# An antibody Fv against a bacterial DUF1801 protein

Target, a bacterial DUF1801 domain-containing protein or one domain of it: MDAFMMGLTEKEEAIISRLANSALDLSRDIREDVKWNALCYFKGDCAFVGIMPYKKYISVIFDRGVELDDTDNVLEGKGHTMRHIKIRCLEDLKEKNIGSYIAQSYELKEID

Starting antibody Fv: VH: QVQLVQSGAEVKKPGSSVKVSCKTSGGSFSSYDTNWVRQAPGQGPEWMGRVLAGMGFTNYAQKFQGRITITADKSTSTAYMELSSLTSEDTAIYYCARGGDGKFVLAFDYWGQGTLVTVSS VL: QSVLTQPPSASGTPGQRVTISCSGSSSNIGDNDVNWYQHLPGTAPKLLMSSDDKRASGVPARFSGSKSGTSASLAISGLRSEDEADYYCASWDSSSDDMVFGGGTKLTVL

Predicted starting complex, target first:
Amino acid sequence: MDAFMMGLTEKEEAIISRLANSALDLSRDIREDVKWNALCYFKGDCAFVGIMPYKKYISVIFDRGVELDDTDNVLEGKGHTMRHIKIRCLEDLKEKNIGSYIAQSYELKEID
Amino acid sequence: QVQLVQSGAEVKKPGSSVKVSCKTSGGSFSSYDTNWVRQAPGQGPEWMGRVLAGMGFTNYAQKFQGRITITADKSTSTAYMELSSLTSEDTAIYYCARGGDGKFVLAFDYWGQGTLVTVSS
Amino acid sequence: QSVLTQPPSASGTPGQRVTISCSGSSSNIGDNDVNWYQHLPGTAPKLLMSSDDKRASGVPARFSGSKSGTSASLAISGLRSEDEADYYCASWDSSSDDMVFGGGTKLTVL
Repeated sequence: MDAFMMGLTEKEEAIISRLANSALDLSRDIREDVKWNALCYFKGDCAFVGIMPYKKYISVIFDRGVELDDTDNVLEGKGHTMRHIKIRCLEDLKEKNIGSYIAQSYELKEID
Repeated sequence: QVQLVQSGAEVKKPGSSVKVSCKTSGGSFSSYDTNWVRQAPGQGPEWMGRVLAGMGFTNYAQKFQGRITITADKSTSTAYMELSSLTSEDTAIYYCARGGDGKFVLAFDYWGQGTLVTVSS
Repeated sequence: QSVLTQPPSASGTPGQRVTISCSGSSSNIGDNDVNWYQHLPGTAPKLLMSSDDKRASGVPARFSGSKSGTSASLAISGLRSEDEADYYCASWDSSSDDMVFGGGTKLTVL
């Protein structure tokens, strides 16, 4: 049993389940793991998205966020390469076009 | 028991760089973030940034963006913080701290002993 | 200037109750948990309270925390001489994406 999922509120579980499906639907070979209180999805050994809940929002994290095409102007962050998108409700998933960013991040990672 | 052990005190000249190490023992390194916090004399603590060792993700406070580099070496369970272009205003005690267990934990449950960095001409 | 505002000092006599305030904004205390640290001179800071009102392991029940709106408070009942320390509040700030601290409160036990 994933202790991370057991600690979620109903609202958080609904949002994170939709984010998880958006990531897992990209390939049969995607691995899910929990690191640092974040739910992470891996292409091979390379994480392409992390999901970290905060009190009032869920942060969807992209380690190479500066390389993503941000046509919706939703990427935030001041890190060298890392960017994130804040999800506060289910409606944000569609309104911020989160699936596009997750898919772009997946495609950035190389399998050697 | 988790311990964070930092490298020793340093005296630096203005314009130089300092690199402080923080070794985690007695617990997992790669499953937690390592944070860097400094405290100058007579001032409150300042968060400088963090590294998520397992993935190499970093966050830097805007004040230090451009002069700070935080790294992690999983093989030695050691995080590093390098601060460049030092001035006398960078004289402080530098701490590493681990983020705690569980959801929403942005609290720092274990701290290193501190590293005094003195910047003087 | 510290992002979170604390009184610079507080005092009490043994056995009394003392409170230490921490004032912030909607993007930090309003949106995020408040943590409290105890700092004894010559030692590393120690986590005292997390998640607004949860005591860290080994912290006596006479310490309690609370939050209302954009302000938080640490209360110490049954004050003891060993409680003499610096106390800092901290909170994540959602607008700047960093951790922000108070300037600290020096508690003196008279």

Heavy and light chain residues carry the prefixes H: and L:, and target residues carry none. Numbering is sequential along each chain. All structures and effects on binding are a model's predictions, presumably reasonable but never measured.

In the starting complex, the heavy chain bound the target loop bearing W36 and N37, covered a patch around I61 and reached the helical residue E12. The light chain faced Y54, K55, Y57 and K86. Each candidate was made from the current lead, initially this Fv, and compared with it.

## CDR-H2 and its surroundings

H:F57Y/L:D97T was expected to weaken binding greatly. H:F57, in CDR-H2, had rested on I61, D63 and M82, while L:D97, in CDR-L3, formed a salt bridge with K86. The mutations added a hydroxyl at a largely nonpolar patch and removed a paired charge. Either could be costly, but the candidate had no reliable pose to examine.

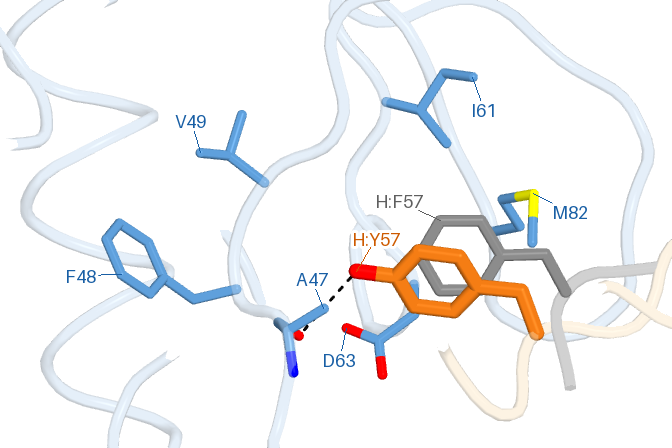
H:F57Y beside target I61, D63 and M82, with the old side chain gray, the new one orange and target residues blue. Each close-up shows one of several predicted models, with close polar atoms joined by dashes; some don't hold up in repeat predictions, and the text doesn't count them.

When H:R50M/H:F57I was introduced, predicted binding was much weakened. Methionine could not replace the hydrogen bond from H:R50 in CDR-H2 to Y54, and isoleucine lacked the flat ring of H:F57. Again the model could not place the binder with confidence, and the starting Fv remained the lead.

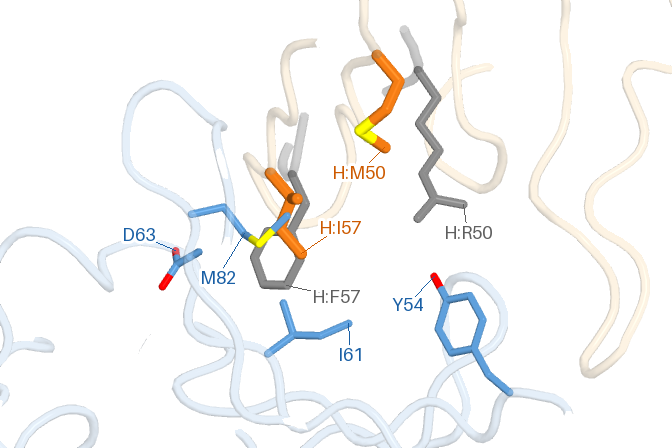
H:R50M and H:F57I with target Y54, I61, D63 and M82.

Where H:D33L/H:L52G was made, computed affinity climbed. H:D33, in CDR-H1, had only grazed W36, whereas leucine packed against it. Glycine gave up most of the contact H:L52 had made with the same tryptophan, and H:F57 now reached it too. Replacing a carboxylate with a hydrocarbon beside the indole probably helped, and glycine may have made room, although neither was tested alone. This candidate became the lead.

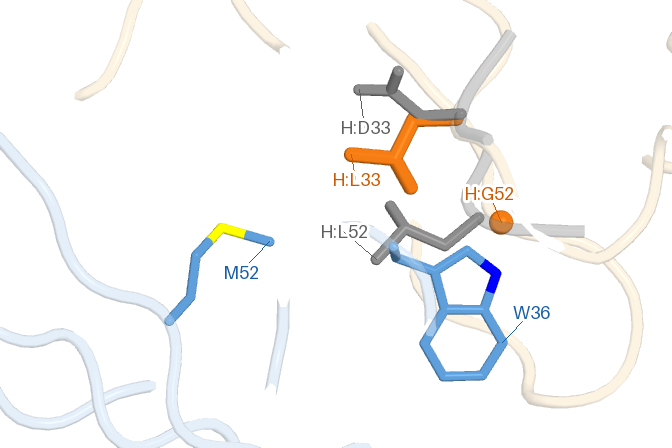
H:D33L and H:L52G near target W36 and M52.

## The light chain loops and CDR-H3

L:N32Q was expected to improve binding greatly. In CDR-L1, asparagine had scarcely reached K55. Glutamine, one methylene longer, lay against that residue and hydrogen-bonded to its backbone, suggesting that the amide had simply needed more reach. Across the interface, H:S30 and H:S31 gained hydrogen bonds to the K35–N37 segment. The mutation was carried forward.

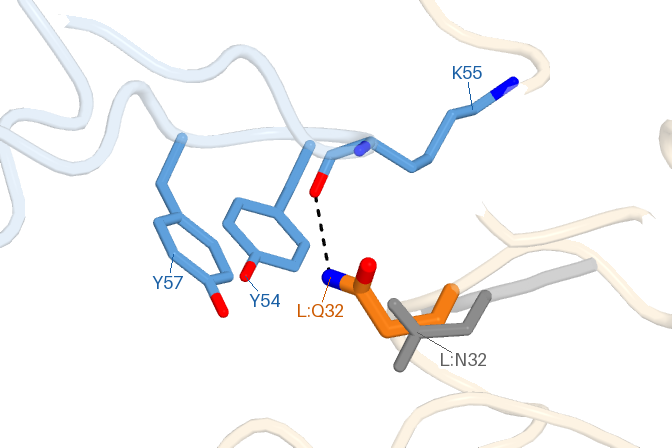
L:N32Q beside target Y54, K55 and Y57.

With L:D31A/L:D98A introduced into the current lead, modelled binding was much weakened. L:D31 in CDR-L1 had by now formed a salt bridge with R88, and L:D98 in CDR-L3 one with K78. The alanines kept neither. Lost charge pairing on this basic surface was a plausible cause, though the two positions need not have mattered equally.

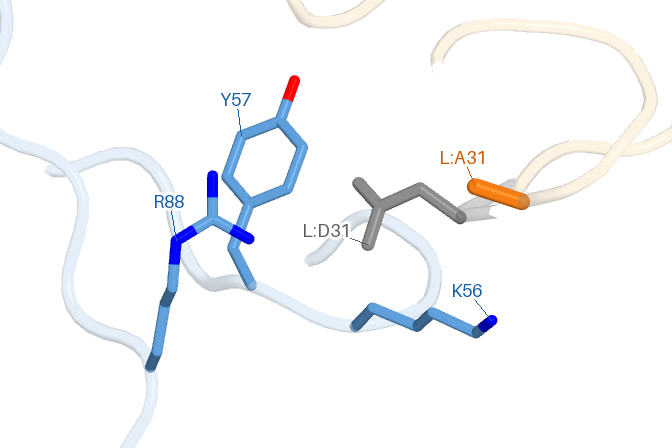
L:D31A with target K56, Y57 and R88.

Where H:G100T/H:G102Y was made in CDR-H3, predicted affinity slipped. The glycines had hydrogen-bonded through their backbones to N37 and A3, respectively. Threonine made no lasting contact, and tyrosine packed on F4 and V34 instead. The new packing apparently did not repay the lost bonds, which may have depended on glycine's small size or conformational freedom.

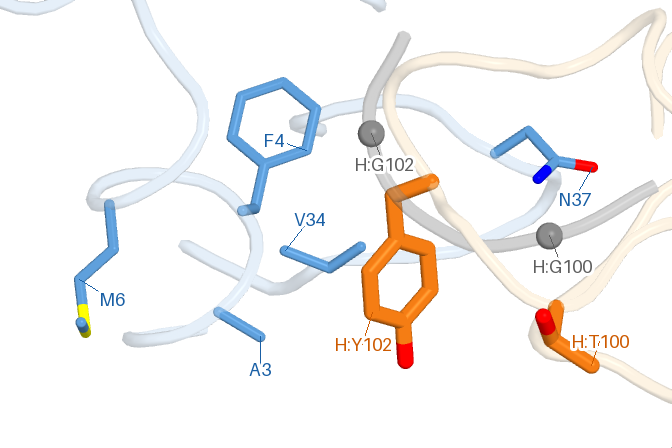
H:G100T and H:G102Y with target A3, F4, M6, V34 and N37.

L:Q32N/L:S94D was expected to weaken binding severely. Returning to asparagine lost the hydrogen bond to the K55 backbone. In CDR-L3, aspartate kept the packing on Y57 and the backbone bond to K86 that L:S94 had made. Since L:N32Q alone had brought a large predicted gain, its reversal could account for the result, leaving the effect of aspartate unknown.

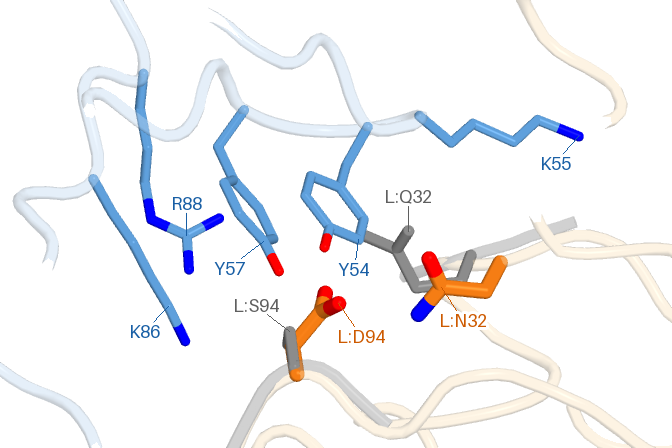
L:Q32N and L:S94D among target Y54, K55, Y57, K86 and R88.

## The W36 loop and the charged contacts

When H:S31T/H:Y32R was introduced into CDR-H1, computed binding was greatly weakened. H:S31 had paired backbone to backbone with W36 and N37, and H:Y32 had packed on N37. Both replacements made only glancing contact, and neighboring H:S30 and H:L33 lost hydrogen bonds too. Threonine's branching or the loss of the aromatic ring may have unseated the loop.

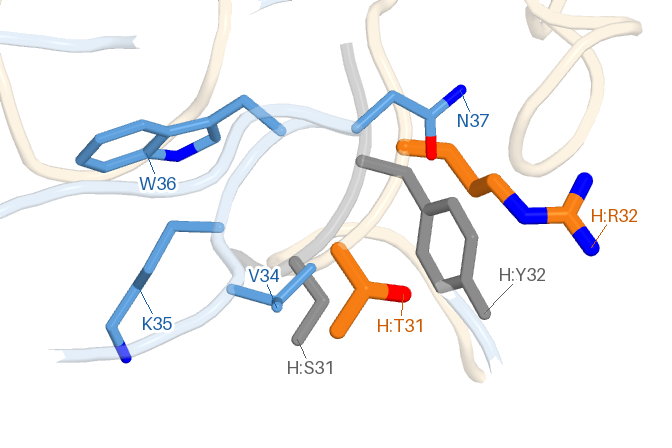
H:S31T and H:Y32R along target V34, K35, W36 and N37.

Where H:K103T/L:Q32N was made, predicted affinity fell steeply. H:K103, in CDR-H3, had lain against L8 and P53 and formed a salt bridge with E12. The short, neutral threonine gave these up and made a backbone hydrogen bond to N37. Because the reversion at L:32 again loosened the contact with K55, the lysine's own contribution could not be separated.

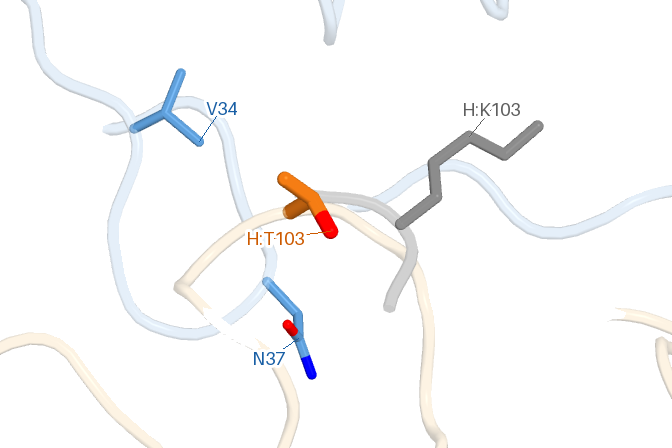
H:K103T near target V34 and N37, with the old binder laid onto the new pose.

H:S30Q/L:D33I was expected to weaken binding greatly. In CDR-H1, glutamine retained the backbone pairing with W36 but lost the serine's hydrogen bond to K35. In CDR-L1, isoleucine still touched K55 but could not replace the aspartate's salt bridge. L:D52 paired with K55 instead, apparently without making up for the lost polar contacts.

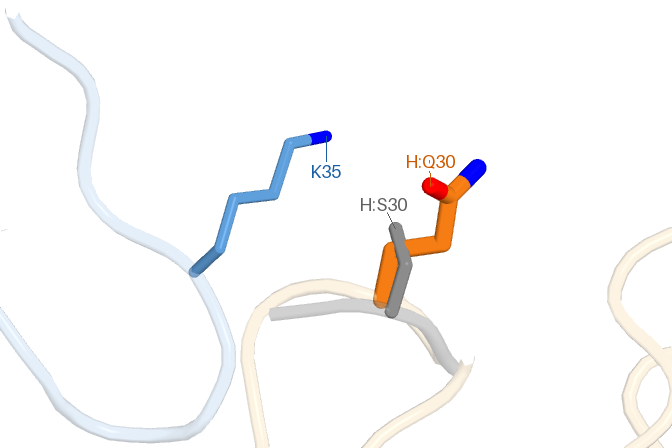
H:S30Q beside target K35.

When H:Y32R/H:R50K was introduced, modelled binding was much weakened. Lysine preserved the hydrogen bond from H:50 to Y54, whereas arginine at H:32 hardly touched N37, and H:S30 and H:L33 again lost hydrogen bonds. The same disturbance in both candidates carrying H:Y32R pointed to that mutation, without clearing its partners.

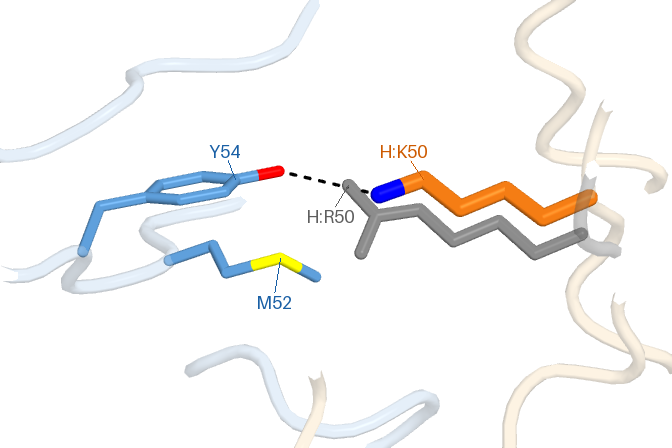
H:R50K with target M52 and Y54.

Where H:S31Y/L:D98W was made, predicted affinity was essentially preserved, and the lead was unchanged. Tyrosine kept the backbone pairing with W36 and N37 and added packing on V34, so H:31 could accommodate a large side chain. Tryptophan lost the K78 salt bridge and found no stable partner. Either that bridge mattered little, hinting that L:D31A had been the costlier alanine mutation, or the effects here cancelled.

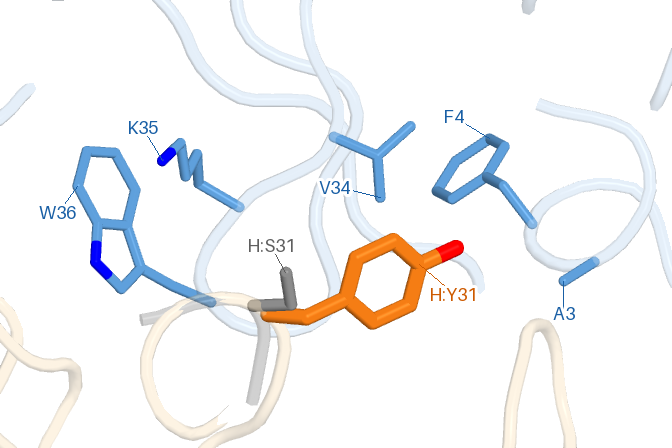
H:S31Y with target A3, F4, V34, K35 and W36.

## The heavy chain around N37

H:S31K/H:V105K was expected to improve binding. Like tyrosine, H:K31 packed on V34 and kept the backbone pairing. In CDR-H3, H:V105 had touched N37, while lysine extended to M52 and Y54 as well and hydrogen-bonded to the P53 backbone. A long aliphatic stem with a donor at its tip seemed to suit this site, although the gain belonged to the pair. Both mutations entered the lead.

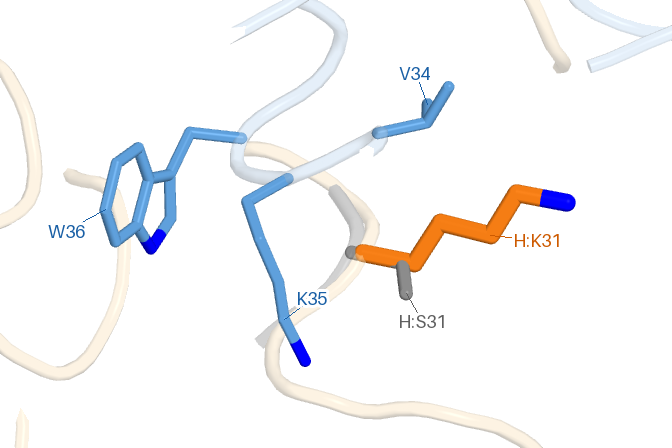
H:S31K beside target V34, K35 and W36.

When H:Y32L/H:L33K was introduced into CDR-H1, predicted binding was severely weakened. H:Y32 had packed on N37, and H:L33 on both W36 and N37. No trustworthy pose emerged, so any explanation was tentative. The candidate lacked the aromatic ring at H:32, as the H:Y32R candidates had, and put a charge back at H:33.

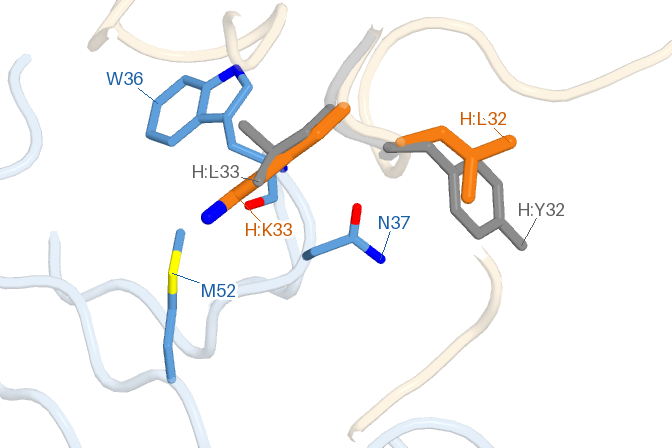
H:Y32L and H:L33K near target W36, N37 and M52, with the variant laid onto the earlier design's pose.

Where H:G54I/H:K105L was made, computed affinity dropped sharply. In CDR-H2, glycine had only brushed W36. Isoleucine packed on K35, but adjacent H:A53 lost its backbone hydrogen bond to W36, perhaps because the branched residue distorted the loop. Leucine at H:105 still touched N37 and M52 but lost Y54 and the bond to P53. Either change could have been responsible, and neither was kept.

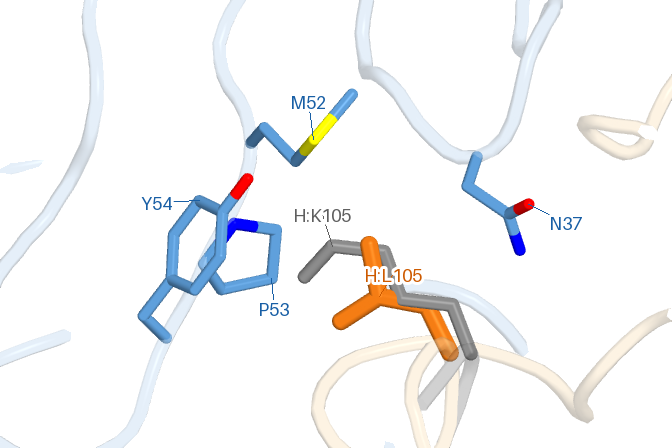
H:K105L with target N37, M52, P53 and Y54.

## What the target asks of a binder

The best design carried H:S31K, H:D33L, H:L52G, H:V105K and L:N32Q. It had a confidently modelled interface and was predicted to bind far better than the starting Fv.

Final Fv: VH: QVQLVQSGAEVKKPGSSVKVSCKTSGGSFSKYLTNWVRQAPGQGPEWMGRVGAGMGFTNYAQKFQGRITITADKSTSTAYMELSSLTSEDTAIYYCARGGDGKFKLAFDYWGQGTLVTVSS VL: QSVLTQPPSASGTPGQRVTISCSGSSSNIGDQDVNWYQHLPGTAPKLLMSSDDKRASGVPARFSGSKSGTSASLAISGLRSEDEADYYCASWDSSSDDMVFGGGTKLTVL

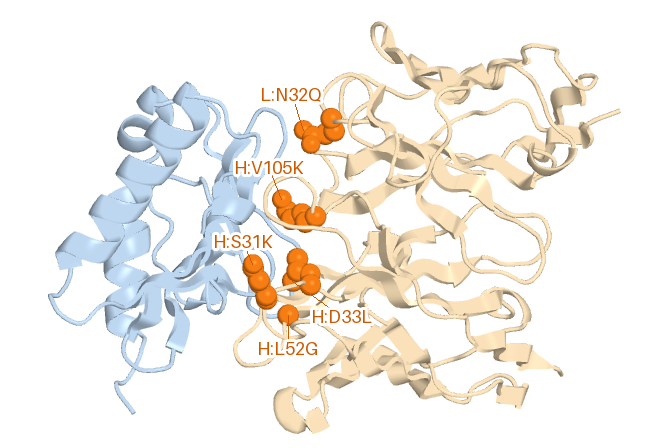
The final complex, with the target pale blue, the binder pale orange and side chains that differ from the start as orange spheres.

The predictions favor a binder that pairs its backbone with W36 and N37. Around that pairing they favor serine at H:30, a side chain reaching V34 at H:31, tyrosine at H:32, and leucine at H:33 combined with glycine at H:52. H:F57 covers the patch formed by W36, I61 and M82.

Along P53–K55, they favor polar side chains long enough to reach the target's backbone: lysine at H:105 and, on the clearest evidence, glutamine at L:32. Y54 takes a hydrogen bond from H:R50 and packing from L:W92. The preferred design also matched charges, with H:K103 facing E12 and aspartates at L:31, L:33 and L:97 facing R88, K55 and K86.

The predictions argue against shortening L:32 and, less firmly because the mutations came in pairs, against replacing H:Y32 or H:F57, enlarging the glycines at H:54, H:100 and H:102, or removing those salt bridges. Above all, they disfavor trading backbone hydrogen bonds for extra bulk.